# Reading the interface of a minibinder against SAR1071

The starting design is a 91-residue helical minibinder that lays its first and third helices against SAR1071, a UPF0223 protein from Staphylococcus aureus. Every structure and binding effect described here is computed, not measured.

Target sequence: MEYEYPIDLDWSNEEMILVINFFNHVEKYYESGVTAGDFMDAYKRFKEIVPAKAEEKQIFNTFEKSSGYNSYKAVQDVKTHSEEQRVTAKK

Starting binder: SEEERMEAHLEKTLKRLVYSLYKEMGRIKNEVLAENPNPEIEAVHDEADVKLKEWKEQAKDADIDELFEIIQNMKDLEKEVKAAIAAIQAQ

Helix 1 supplies most of the interface. Its L10, T13, L14 and L17 cover a helical patch formed by target M16, I17 and I20, while Y19, S20, L21, K23, E24 and R27 follow the target's N-terminal loop. Helix 3 adds contacts through F68, Q72, K75 and K82.

Each variant is built on and compared with the template, meaning the best design so far. Substitutions always refer to the binder.

## Helix 2 and the back of the binder

Binder E47, on helix 2, has no lasting contact with the target. Does E47A gain or lose affinity?

Result: Neither; predicted affinity is about the same, and the template stays. Alanine makes no steady contact either, which probably explains the indifference.

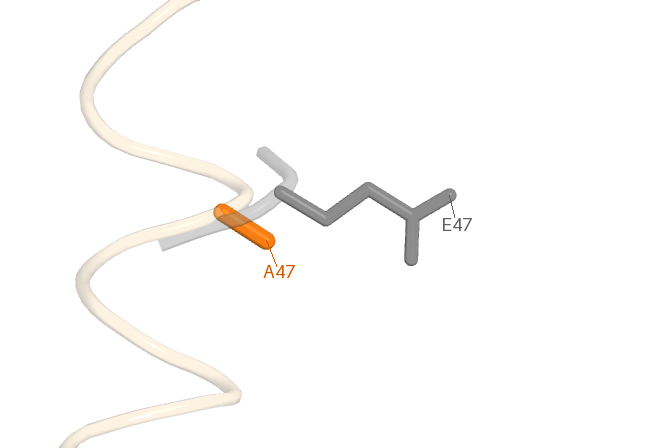
E47A has no target residue near enough to draw, with the old side chain gray, the new one orange and blue reserved for the target. These views use one predicted model apiece and draw its polar contacts as dashes; some don't hold up in repeat predictions, and the text doesn't count them.

## Around target I7, N13 and E4

Binder L21 rests against target I7. Would L21Q compromise the binder's hold?

Result: Yes, the predicted hold weakens. The variant has no reliable bound structure to inspect, but a polar amide is plausibly a poor partner for isoleucine.

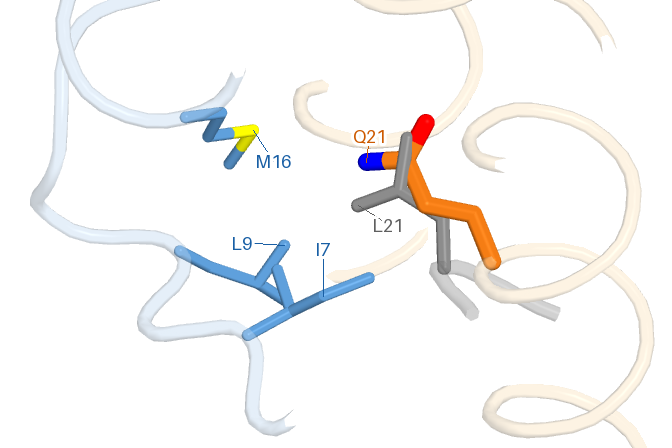
L21Q beside target I7, L9 and M16.

Binder I71, on helix 3, only grazes target N13. If we make I71N, do we lose affinity?

Result: Yes, predicted affinity falls. The binder's placement becomes uncertain, which so slight a contact hardly explains. Isoleucine may instead help hold the binder's own helices together.

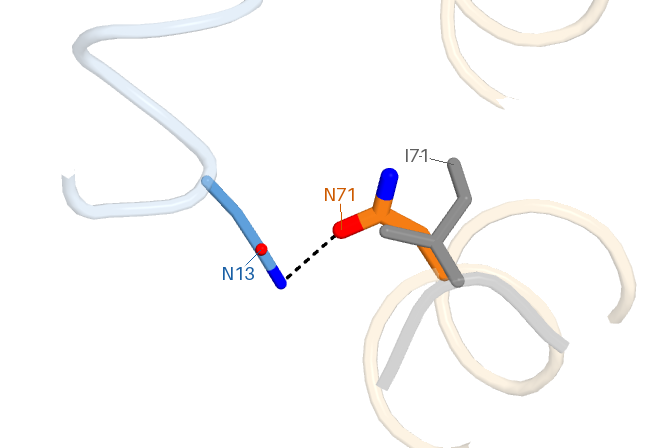
I71N beside target N13.

Binder S20 hydrogen-bonds to the backbone of target Y5 and touches target I7. True or false: S20K strengthens binding?

Result: False; modelled binding gets weaker. No dependable docking emerges. Serine reaches the target's backbone from close range, so a long lysine probably lacks room.

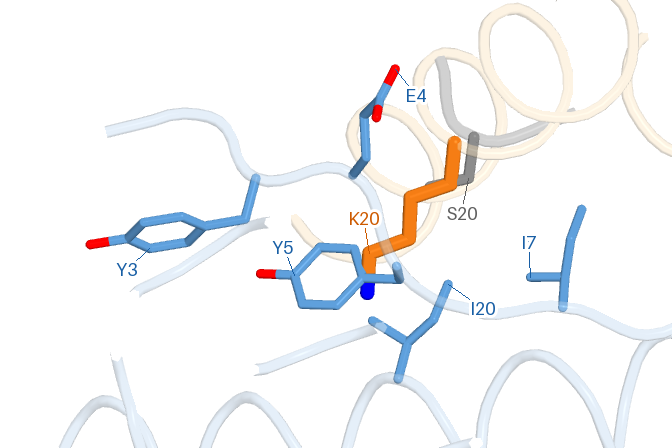
S20K laid onto the template's pose, with target Y3, E4, Y5, I7 and I20.

Imagine that only S20Y is made, replacing the same serine against target Y5 and I7. How would affinity compare?

Result: Predicted affinity is lower than the template's. The bound arrangement is again unclear. Tyrosine keeps a hydroxyl, but carries it on a bulky ring, probably too far out to stand in for serine's.

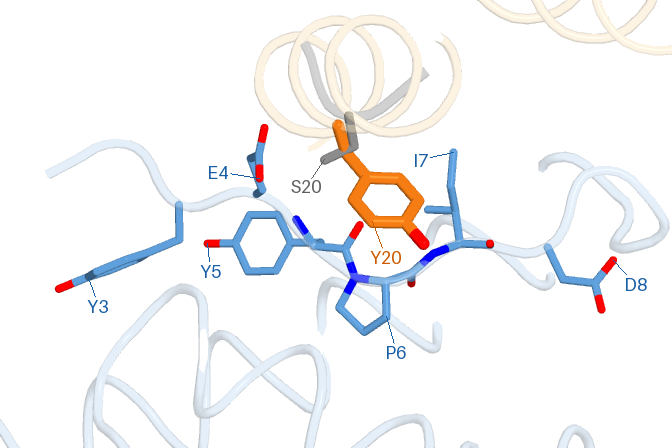
S20Y laid onto the template's pose, with target residues Y3 through D8.

Binder K23 lies against target E4. Does the charge reversal K23E gain or lose affinity?

Result: Neither; computed affinity is roughly unchanged, and the template stays. E23 still touches target E4, and both it and binder E24 sit near that like charge. E24 leaves target I7, while binder L17 and L21 pick up target I7 and M16, respectively. That packing may offset the repulsion, or water may screen the charges.

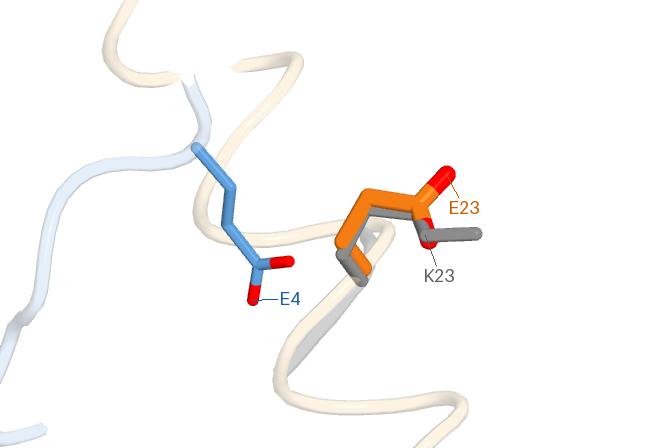
K23E beside target E4.

## The target helix at I17 and I20

Binder T13 sits on target I17 and I20. Would T13I compromise the hold?

Result: Unlikely; the predicted hold tightens greatly, and this variant becomes the template. I13 keeps both partners and reaches target N21. Farther along, binder L17 gains target I7, L21 gains target M16, and E24 gains target L9. Isoleucine preserves threonine's branched shape while replacing its hydroxyl with hydrocarbon, which likely suits this greasy patch.

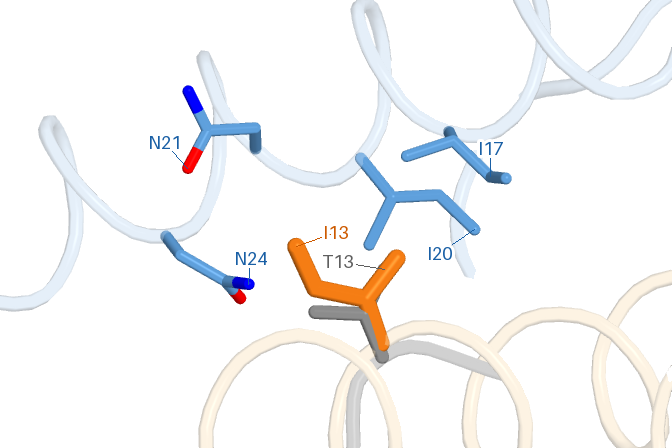
T13I among target I17, I20, N21 and N24.

Binder I13 now nestles against target I17, I20 and N21. If we make I13F, do we lose affinity?

Result: Yes, predicted affinity falls sharply. The binder no longer settles convincingly on the target. Hydrophobicity alone seems insufficient, and the rigid ring is probably too large or the wrong shape.

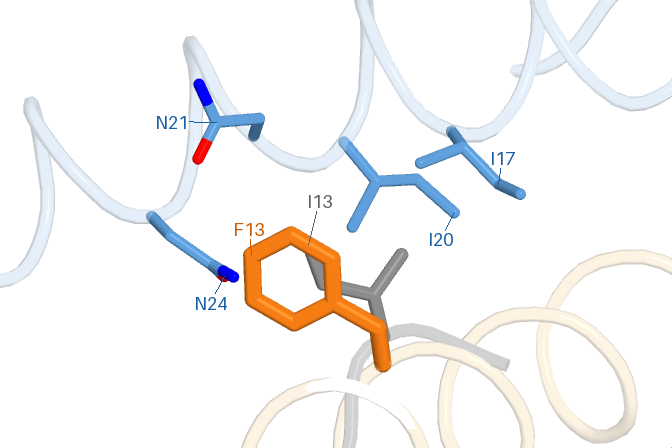
I13F among target I17, I20, N21 and N24.

## Helix 1 across the target's loop and helix

Binder L14 touches target I17, while S20 bonds to the backbone of target Y5 and leans on Y5 and I7. True or false: L14M/S20D strengthens binding?

Result: False; predicted binding is far weaker. M14 keeps target I17, and D20 keeps its bond and packing with target Y5 but loses I7. Binder K23 gains a salt bridge to target E4, and binder I71 and Q72 engage target N13. These contacts don't explain so large a drop, and this pair alone cannot assign the blame.

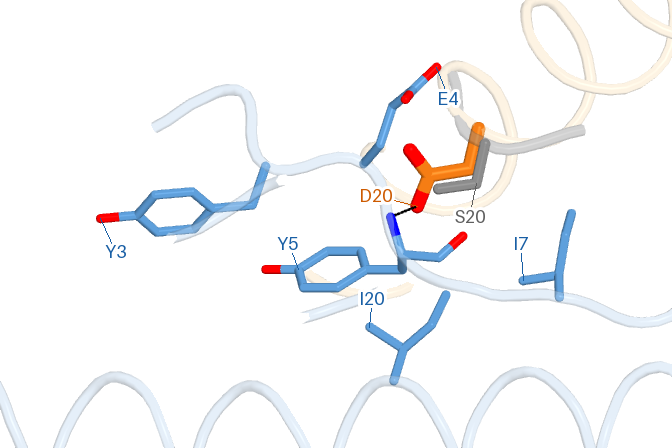
S20D beside target Y3, E4, Y5, I7 and I20.

Imagine a binder differing from the template only by S20V, at the serine that bonds to target Y5. How would its affinity compare?

Result: Its computed affinity is much lower. Valine touches target Y5 and I7, but its side chain cannot hydrogen-bond. Binder L17 loses target I7, and binder E24 and E78 lose target L9, although K23 gains a salt bridge to target E4. Since even this compact replacement fares badly, serine's hydroxyl probably matters along with its size.

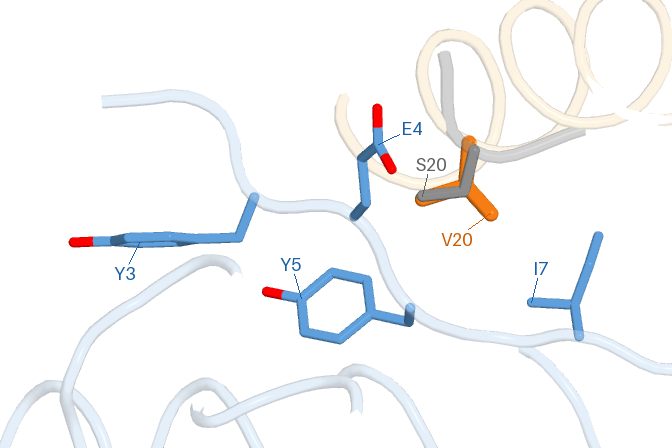
S20V beside target Y3, E4, Y5 and I7.

Binder I13 meets target I17, I20 and N21, and binder S20 meets target Y5 and I7. Does I13W/S20R gain or lose affinity?

Result: It loses a great deal of predicted affinity. There is no trustworthy bound structure. Crowding at either site would fit the earlier bulky substitutions, but their shares cannot be separated.

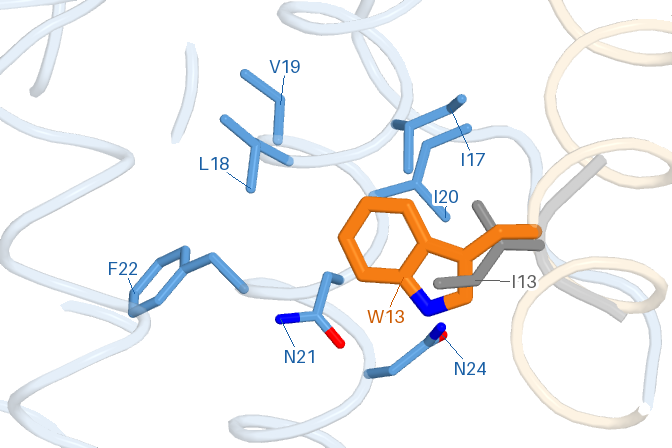
I13W laid onto the template's pose, with target residues including I17, I20, N21 and N24.

Binder L17 spans target I7, M16 and I20, while binder E24 touches target L9. Would L17I/E24W compromise the hold?

Result: Yes, the modelled hold loosens. Binder I17 trades target I7 for target I17, and W24 stays on target L9. Binder L21 loses target M16, while K79 gains target L9. Losing leucine's bridge between loop and helix may hurt, but so may tryptophan's bulk.

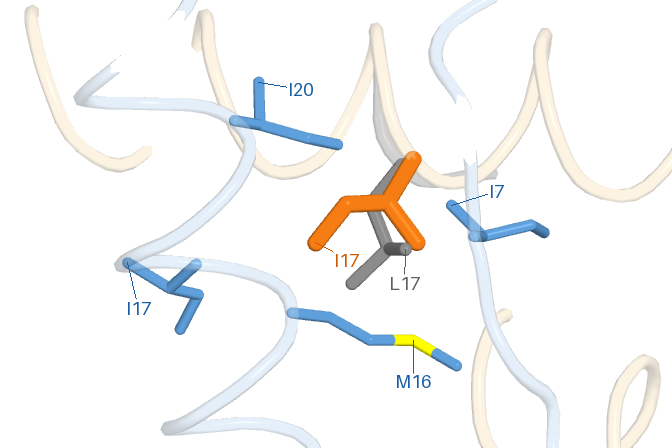
L17I among target I7, M16, I17 and I20.

Binder L14 rests on target I17. If we make L14M alone, do we lose affinity?

Result: Yes, predicted affinity drops steeply. Methionine still reaches target I17, but binder F68 no longer does. Leucine's branched shape may organize packing between helices 1 and 3 better than flexible methionine can. L14M could therefore account for the L14M/S20D loss, leaving aspartate's own effect unknown.

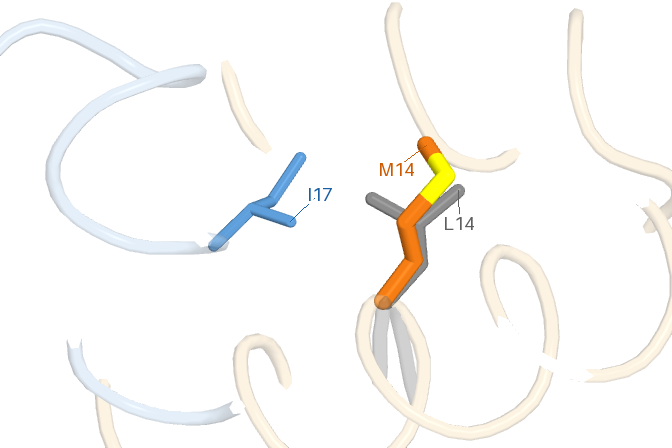
L14M beside target I17.

Binder A8 has no persistent target contact, whereas I13 touches target I17, I20 and N21. True or false: A8E/I13T strengthens binding?

Result: False; computed binding is much weaker. E8 makes no steady contact, and T13 loses target N21. Binder L17 and L21 lose target I7 and M16, respectively, and R16 loses its bond to target Y5, though K79 gains target L9. The return to threonine is the likely cause, given what T13I does alone.

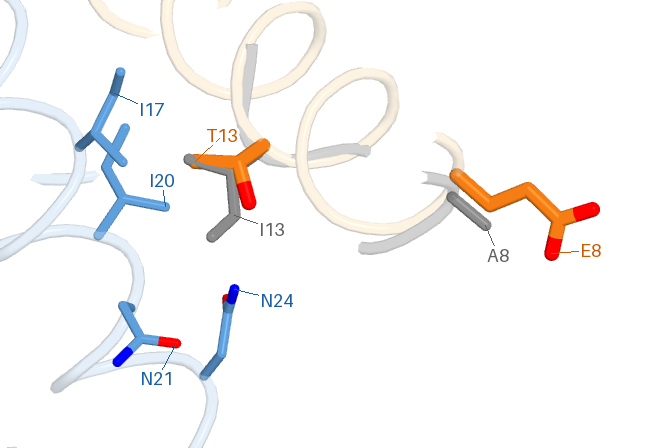
A8E/I13T, with target I17, I20, N21 and N24.

## Around target L9, Y5 and N24

Binder E24 lies against target L9. Imagine changing it alone, with E24L. How would affinity compare?

Result: Predicted affinity is higher, and the template now carries T13I/E24L. L24 keeps the contact with target L9, although binder S20 and L21 lose target I7, and L21 also loses target M16. The benefit probably comes from matching a leucine with a leucine instead of a charged carboxylate.

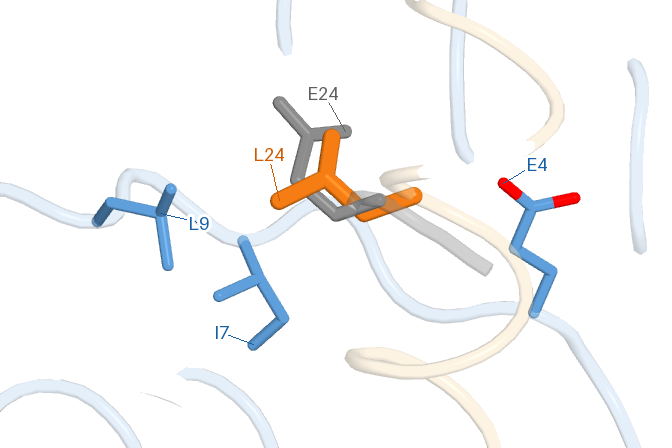
E24L beside target E4, I7 and L9.

Binder R16 hydrogen-bonds to target Y5 and N24, lies against Y5 and forms a salt bridge with target E27. Binder K29 has no stable target contact. Does R16Q/K29A gain or lose affinity?

Result: It gains predicted affinity, and both substitutions join the template. Q16 keeps the hydrogen bonds and Y5 packing and adds target I20. The salt bridge goes, as does binder K75's bond to the backbone of target W11, and A29 remains off the interface. Glutamine may fit more snugly, while alanine may stabilize the helix, and neither is tested alone.

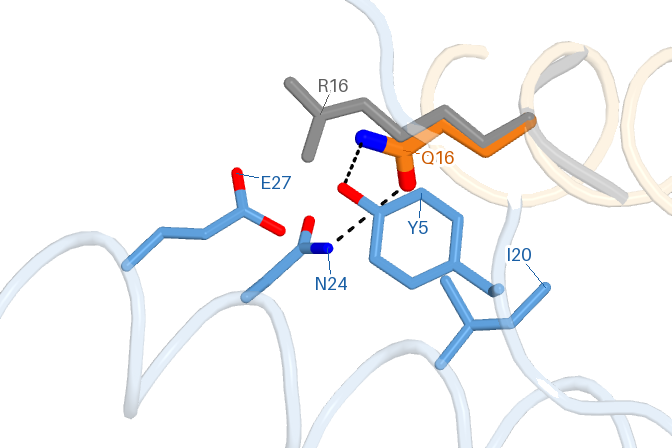
R16Q among target Y5, I20, N24 and E27.

Binder Q16 bonds to target Y5 and N24 and touches target Y5 and I20. Would Q16I compromise the hold?

Result: Yes, the hold is predicted to weaken. Isoleucine keeps the packing but forfeits the hydrogen bonds. Binder Y19 leaves target Y3 and E4, and S20 loses its bond to target Y5. Binder S20 and L21 do regain target I7, and K75 its bond to target W11. A polar tip at position 16 probably helps hold the target's loop against helix 1.

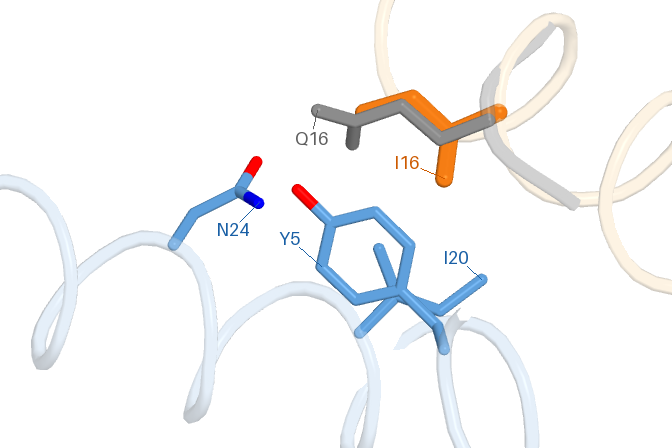
Q16I among target Y5, I20 and N24.

## The whole interface

The best design carries T13I/R16Q/E24L/K29A. Its interface is confidently modelled, and its predicted binding is far better than the starting design's.

Final binder: SEEERMEAHLEKILKQLVYSLYKLMGRIANEVLAENPNPEIEAVHDEADVKLKEWKEQAKDADIDELFEIIQNMKDLEKEVKAAIAAIQAQ

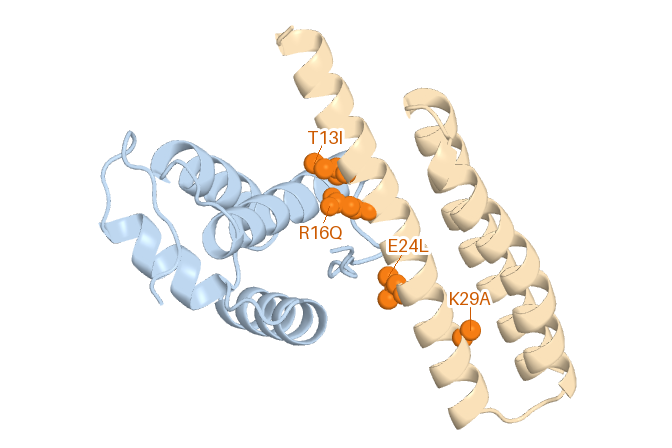
The final complex, with the target pale blue, the binder pale orange and the side chains that differ from the start as orange spheres.

Over target M16, I17 and I20, the predictions favor branched aliphatic side chains: isoleucine at binder position 13 and leucine at 14, alongside the retained L10, L17 and F68. Shape matters as well as hydrophobicity, so they disfavor threonine or an aromatic ring at 13 and methionine at 14.

Around target Y5, they favor hydrogen bonding, from a small serine at binder position 20 and a polar side chain such as glutamine at 16. Near target I7 and L9, they favor leucines at binder positions 21 and 24. Positions 23 and 47 tolerate the charge changes tried. The choices to avoid, by these predictions, are bulk at 20, purely hydrophobic replacements at 16 or 20, and polar amides at 21 or 71.